The target was a DUF3877 family protein from Eubacteriales, possibly a single domain of it.

Target sequence: MTLEKHVIDTVKEWQTKIGTDDAGVRLYYPKVSMCGYLKLPVEEDSEKICQEAEAYFEKSVPELGHVTVTEKADRFCVFVSPEGCDYINLEIPVSEFLEGFLKVLKTQDMQQVRAYFQAFAKAHGTTVCEEDDEEDLGTVLSFADKDVEPYLYCVTDDQFGITYHRFTKDDFDTI

Starting minibinder sequence: VSYAKLWKVILELMRKVSSDEEVAKKKKEVTLDGKKYLMIVIFQKNFFGTYDPESVKLIPISDN

Backbone model:
Amino acid sequence: MTLEKHVIDTVKEWQTKIGTDDAGVRLYYPKVSMCGYLKLPVEEDSEKICQEAEAYFEKSVPELGHVTVTEKADRFCVFVSPEGCDYINLEIPVSEFLEGFLKVLKTQDMQQVRAYFQAFAKAHGTTVCEEDDEEDLGTVLSFADKDVEPYLYCVTDDQFGITYHRFTKDDFDTI
Amino acid sequence: VSYAKLWKVILELMRKVSSDEEVAKKKKEVTLDGKKYLMIVIFQKNFFGTYDPESVKLIPISDN
Repeated sequence: MTLEKHVIDTVKEWQTKIGTDDAGVRLYYPKVSMCGYLKLPVEEDSEKICQEAEAYFEKSVPELGHVTVTEKADRFCVFVSPEGCDYINLEIPVSEFLEGFLKVLKTQDMQQVRAYFQAFAKAHGTTVCEEDDEEDLGTVLSFADKDVEPYLYCVTDDQFGITYHRFTKDDFDTI
Repeated sequence: VSYAKLWKVILELMRKVSSDEEVAKKKKEVTLDGKKYLMIVIFQKNFFGTYDPESVKLIPISDN
């Protein structure tokens, strides 16, 4: 998982779920995450980390325009401008998986959610990884082949309905 | 690593986030497979005024 892919995927997920507007998008990363992506020591100066991050986006995804990176209290704000968001909206396709997953979530039926993961895995030559707790309060679904879909889907089924949040494996890995 | 156990801890932390900031940082020591970690979660307030986990990191703690 690269920093630019994570940023673009997150903006695209937001656009797919709630649509677009004329405001930019802000993403927040802890220092250890930014240093991991940029291959910098965790002791590195925050101003230097911001400069390296901005230079990294200029080199890796100039199509986003200028990506502003600022620091507040050891958290790094990555700002994708409205123009960068327009590029993502127009030029980056919606993930086939995500589009179908959001449709199946509307059914509010965990059996259909699990069935969608199994069907998608079969169609793409991979398998589903599933972790549940004993109380069935939350389910973590993913694919064995990360090239098919790299994210872990944390699905919560409670009195307010079925909701999800997704993470990269790197979000849970140690540095 | 058990991602389901991590997610359960994230849900517990999410319930403890106060409503006074756009972004909240929570930390908790967790033990996974007999090893200690400092788990850091960043929550961002969503459009509905509740908090979503935006990132999760595990930092190993020395078990001296």

All structures and effects described here were predicted by computation, and none was measured experimentally.

The E54Q mutant ranked better than the starting design and became the running best. The glutamate, on binder strand 3, had made no consistent contact, and the glutamine only grazed target W14. Elsewhere, binder K8 met target D136, while binder K25 gained a hydrogen bond to the target A73 backbone and a salt bridge to D74. Removing the charge may have helped indirectly.

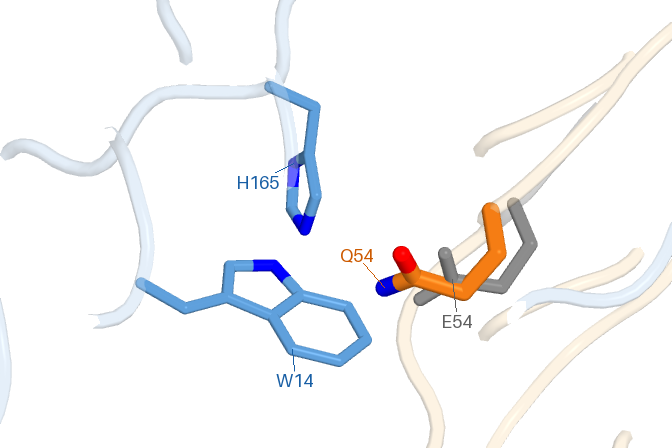
E54Q near target W14 and H165, with the old side chain in gray, the new one in orange and target residues in blue. These views use one predicted model apiece and draw its polar contacts as dashes; a bond that most other predictions lack is treated as absent in the text.

I10A ranked far worse than the running best. The isoleucine on binder helix 1 had rested against target F172, and with alanine the complex could not be modelled reliably. A methyl group was probably too small to maintain this hydrophobic contact.

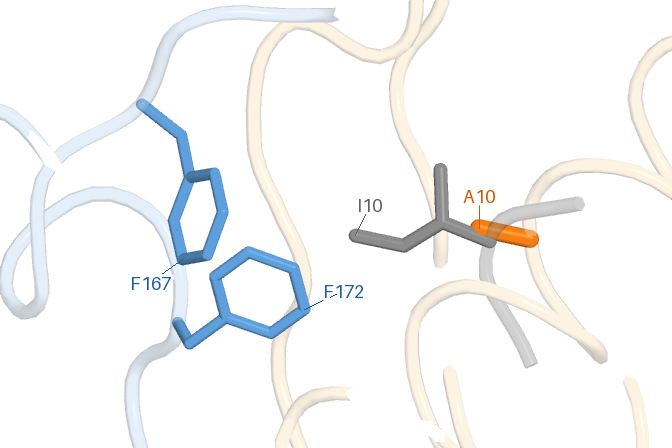
I10A beside target F167 and F172.

Q44N was predicted to destabilize the complex. On binder strand 2, the glutamine had contacted target Y28 and hydrogen-bonded to the backbone of R26. Asparagine kept the Y28 contact but lost the bond, suggesting that an amide one methylene shorter could not reach.

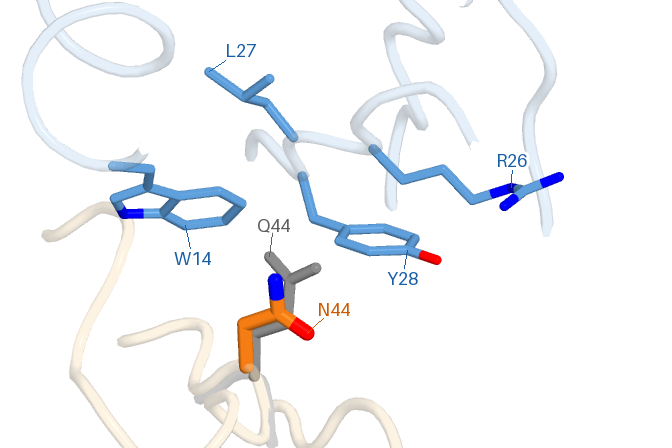
Q44N with target W14, R26, L27 and Y28.

The W7M mutant underperformed in silico. The tryptophan on binder helix 1 had lain against target C154, H165 and F167 and hydrogen-bonded to T156. Methionine retained only C154 and F167, and binder D52 also lost its hydrogen bond to target H165. The site appeared to favor the indole, which combines a broad nonpolar face with a hydrogen-bond donor.

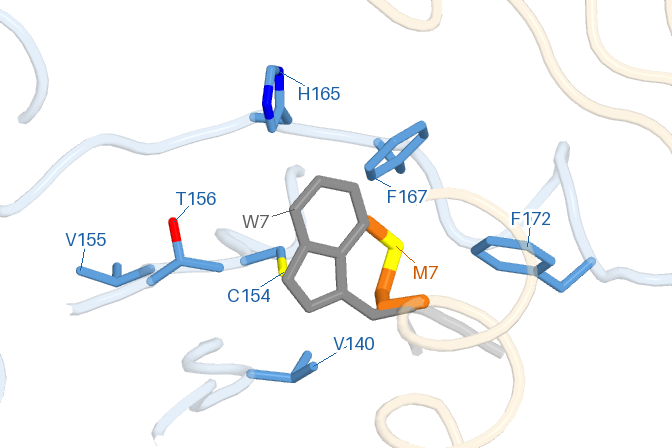
W7M among target V140, C154, T156, H165, F167 and F172.

L6R+Q54T gave a predicted loss. On binder helix 1, arginine preserved the leucine's contact with target F172 and added a hydrogen bond to its backbone, while position 54 traded a faint contact with target W14 for one with Y28. Binder I42 lost target Y28 and Y29, and binder K25 lost its bond to A73. These losses may have outweighed the new bond, but neither swap could be blamed individually.

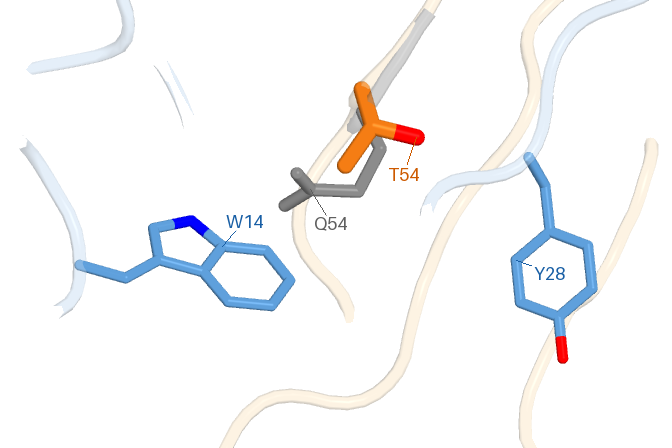
Q54T near target W14 and Y28.

M39L was expected to enhance affinity and was carried forward. Neither residue at this strand 2 position contacted the target consistently. However, binder I40 now reached target P30, binder E21 formed a salt bridge with target R75, and binder K25 moved its hydrogen bond from the target backbone at A73 to that at D74. Leucine may have subtly altered how the binder's strands were presented.

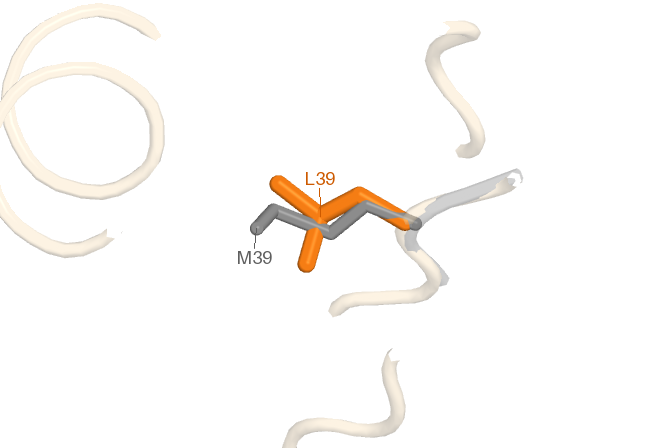
M39L, with no target residue close enough to be drawn.

For M14R, the predicted loss was large. The methionine on binder helix 1 had leaned against target H165, whereas the arginine mutant yielded no dependable binding arrangement. A bulky, charged group was probably hard to accommodate in place of this nonpolar contact.

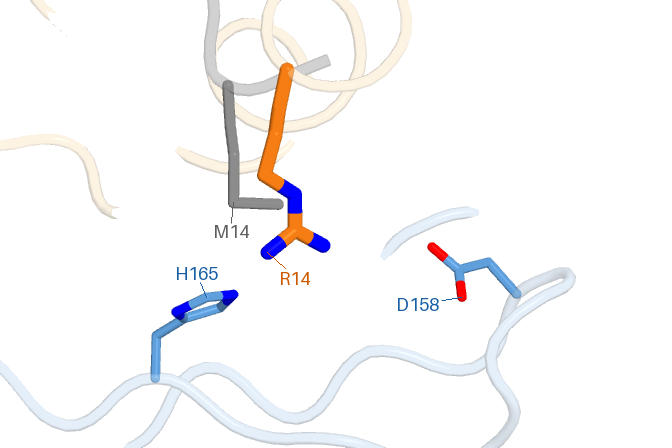
M14R near target D158 and H165.

I42M outperformed the running best in silico and replaced it. Both side chains, on binder strand 2, contacted target Y28, Y29, P30 and R75. Binder E22 gained a salt bridge to target R26 and a hydrogen bond and packing contact with Y28, although binder Q54 lost touch with Y28. The flexible, unbranched methionine may have fitted this surface more comfortably, letting the nearby loop engage.

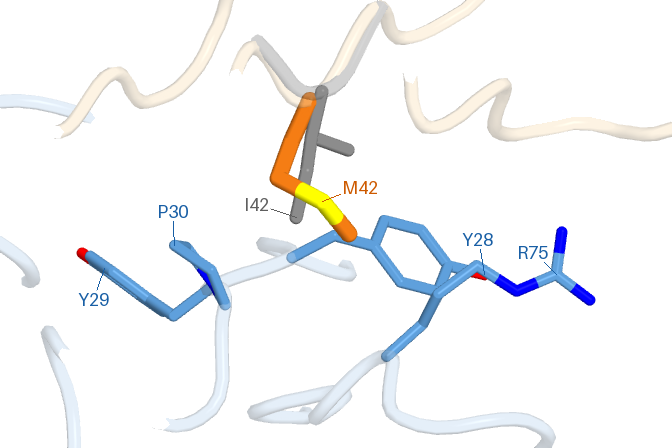
I42M against target Y28, Y29, P30 and R75.

K25N was expected to reduce affinity. The lysine on binder strand 1 had lain along target R75 and engaged D74 through a salt bridge and a backbone hydrogen bond. Asparagine lost D74 and only brushed R75, and the salt bridge from binder E22 to target R26 also disappeared. The shorter reach, the missing charge or both could have been responsible.

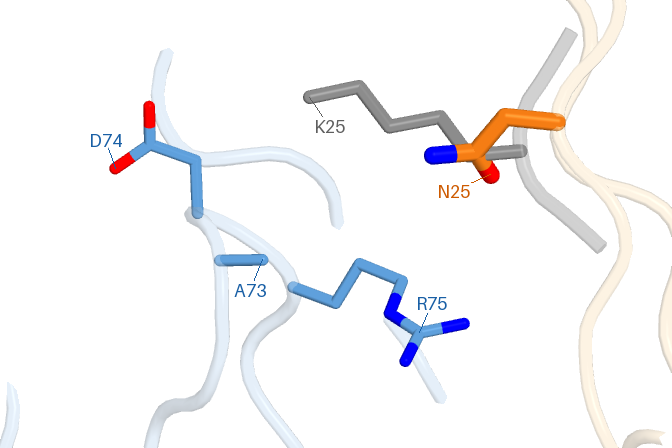
K25N beside target A73, D74 and R75.

With Y3S, the complex was predicted to be strongly destabilized. The tyrosine on binder helix 1 had nestled among target E131, V140, L152 and F172, hydrogen-bonding to D173 and, through its backbone, to E131. The serine mutant could not be placed on the target with confidence. Serine offered a hydroxyl but lacked the ring's bulk and reach, which pointed to the tyrosine as an anchor.

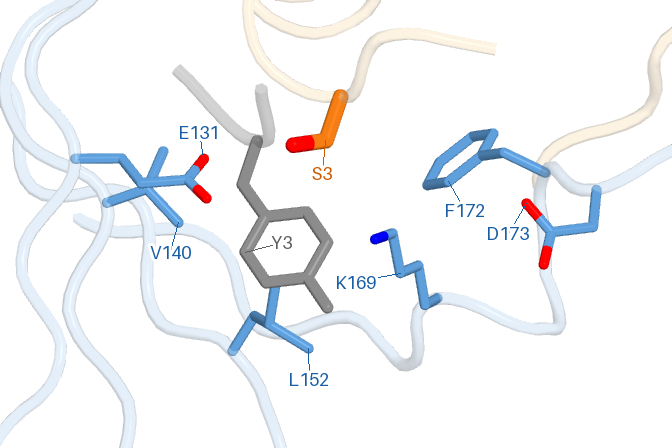
Y3S among target E131, V140, L152, K169, F172 and D173.

K25Q+V56A produced a predicted gain, and both swaps entered the running best. Glutamine gave up the lysine's bonds to target D74 but stayed against R75, and alanine on binder strand 3 kept the valine's contacts with target F167 and F172. Binder I10, E21 and K57 newly reached target F167, K72 and D171, respectively, while binder R15 lost a salt bridge to target D158. The smaller alanine may have allowed a closer approach, although the contributions of the two swaps were not separated. The D74 salt bridge was evidently dispensable in this combination.

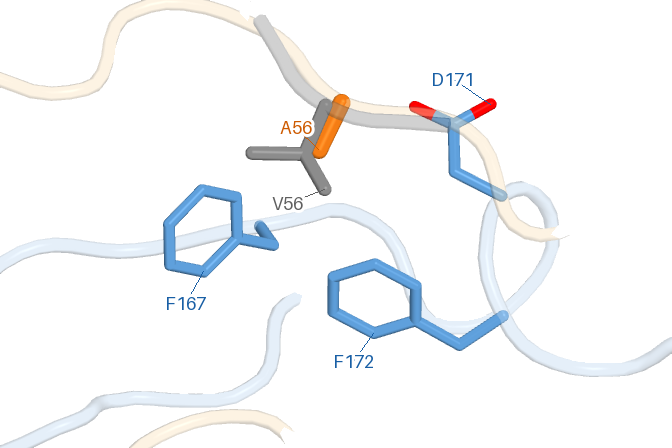
V56A beside target F167, D171 and F172.

T31D left the ranking essentially unchanged and was not retained. Neither threonine nor aspartate at this position on binder strand 1 engaged the target consistently, so the added charge presumably had little to act on.

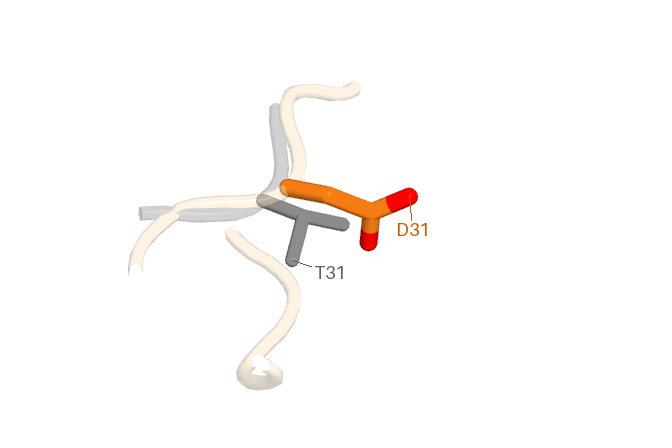
T31D, with no target residue near enough to be shown.

M42I, which restored the original residue, ranked worse. Isoleucine still contacted target Y28, Y29 and P30, but in this background it missed R75. Binder E22 also lost its interactions with target Y28, and binder V23 lost a backbone hydrogen bond to R75. Together with the forward swap, this suggested that methionine better supported the neighboring contacts.

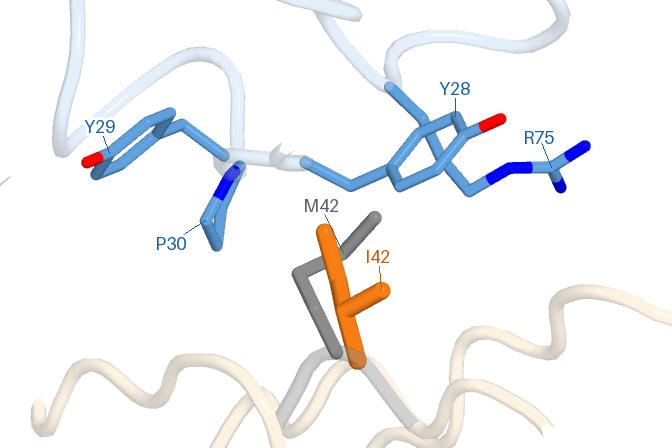
M42I against target Y28, Y29, P30 and R75.

S2P had no appreciable predicted effect, and the running best kept serine. Located just before binder helix 1, the serine had hydrogen-bonded to target E131, which proline merely skimmed. Either this bond contributed little or the rigidity of proline compensated for its loss.

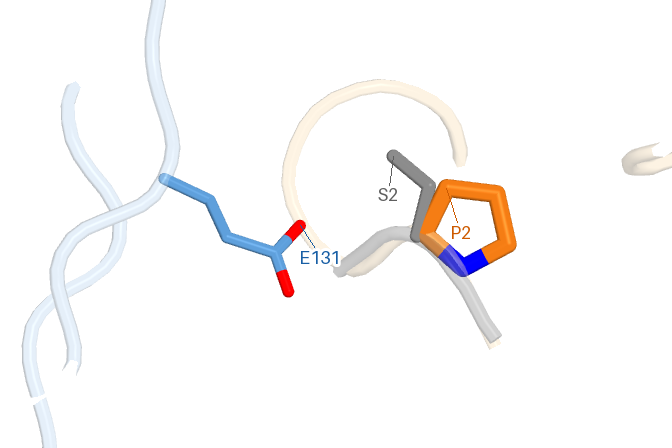
S2P next to target E131.

The Q25M mutant performed about as well as the running best in silico and was not adopted. Methionine on binder strand 1 lay against target R75, as glutamine and lysine had. Since the shorter asparagine had only grazed that residue, length seemed to matter more than polarity for this contact.

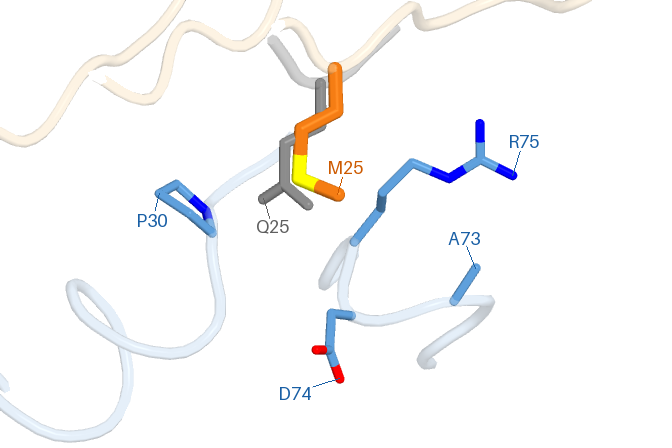
Q25M near target P30, A73, D74 and R75.

I10S+E21Q was expected to reduce affinity sharply. On binder helix 1, the isoleucine's contacts with target F167 and F172 dwindled to a light touch on F172. In the binder loop, glutamine lost the glutamate's salt bridges to target K72 and R75, and neighboring E22 disengaged from target Y28. The earlier I10A result made the small serine a plausible cause, but the cost of E21Q alone remained unknown.

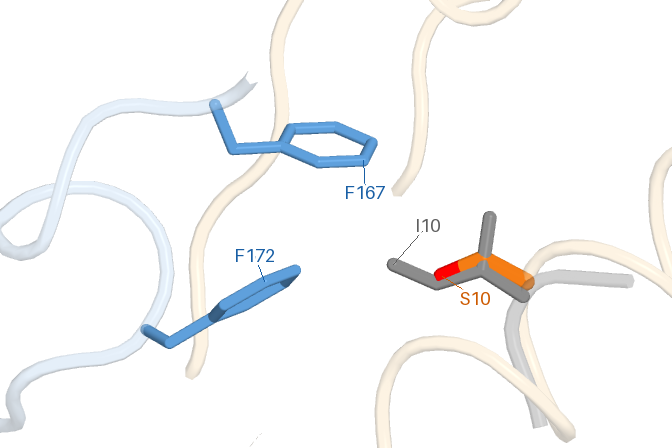
I10S beside target F167 and F172.

P60F was predicted to stabilize the complex and became the running best. The proline on binder strand 3 had rested against target T174, whereas phenylalanine made only marginal contact with it. The contacts did not explain the gain.

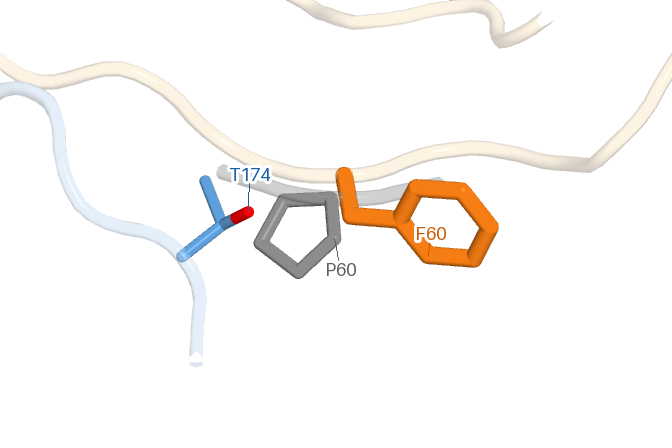
P60F near target T174.

The best design overall carried K25Q+M39L+I42M+E54Q+V56A+P60F. It ranked far better than the starting design, and its interface was predicted with confidence.

Final sequence: VSYAKLWKVILELMRKVSSDEEVAQKKKEVTLDGKKYLLIVMFQKNFFGTYDPQSAKLIFISDN

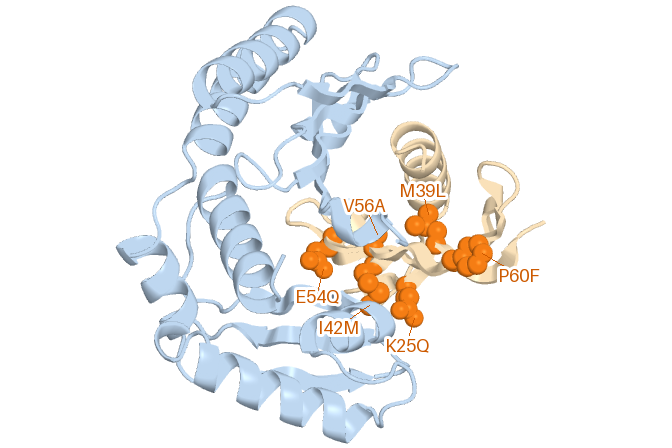
The final complex, with the target in pale blue, the binder in pale orange and the side chains that differ from the start as orange spheres.

Overall, the predictions favored a binder that covered the target's largely hydrophobic surface around V140, L152, C154, H165, F167 and F172 with large side chains from helix 1. The preferred binder residues were aromatics able to hydrogen-bond at positions 3 and 7 (tyrosine and tryptophan), a bulky aliphatic residue at 10 and a nonpolar methionine at 14. Binder position 56, on the same surface, could be as small as alanine, at least alongside Q25.

At the target patch formed by R26, Y28, Y29, P30 and R75, the predictions favored methionine over isoleucine at binder position 42, glutamine over asparagine at 44, and a side chain at 25 long enough to lie along R75. Binder E21 complemented target K72 and R75, although its value was not isolated. Glutamine at binder position 54, leucine at 39 and phenylalanine at 60 were also preferred, despite little or no direct contact when introduced, while positions 2 and 31 tolerated the swaps tried. The changes to avoid were small side chains at binder positions 3 and 10, arginine at 14, loss of the indole at 7, and shortening to asparagine at 25 or 44.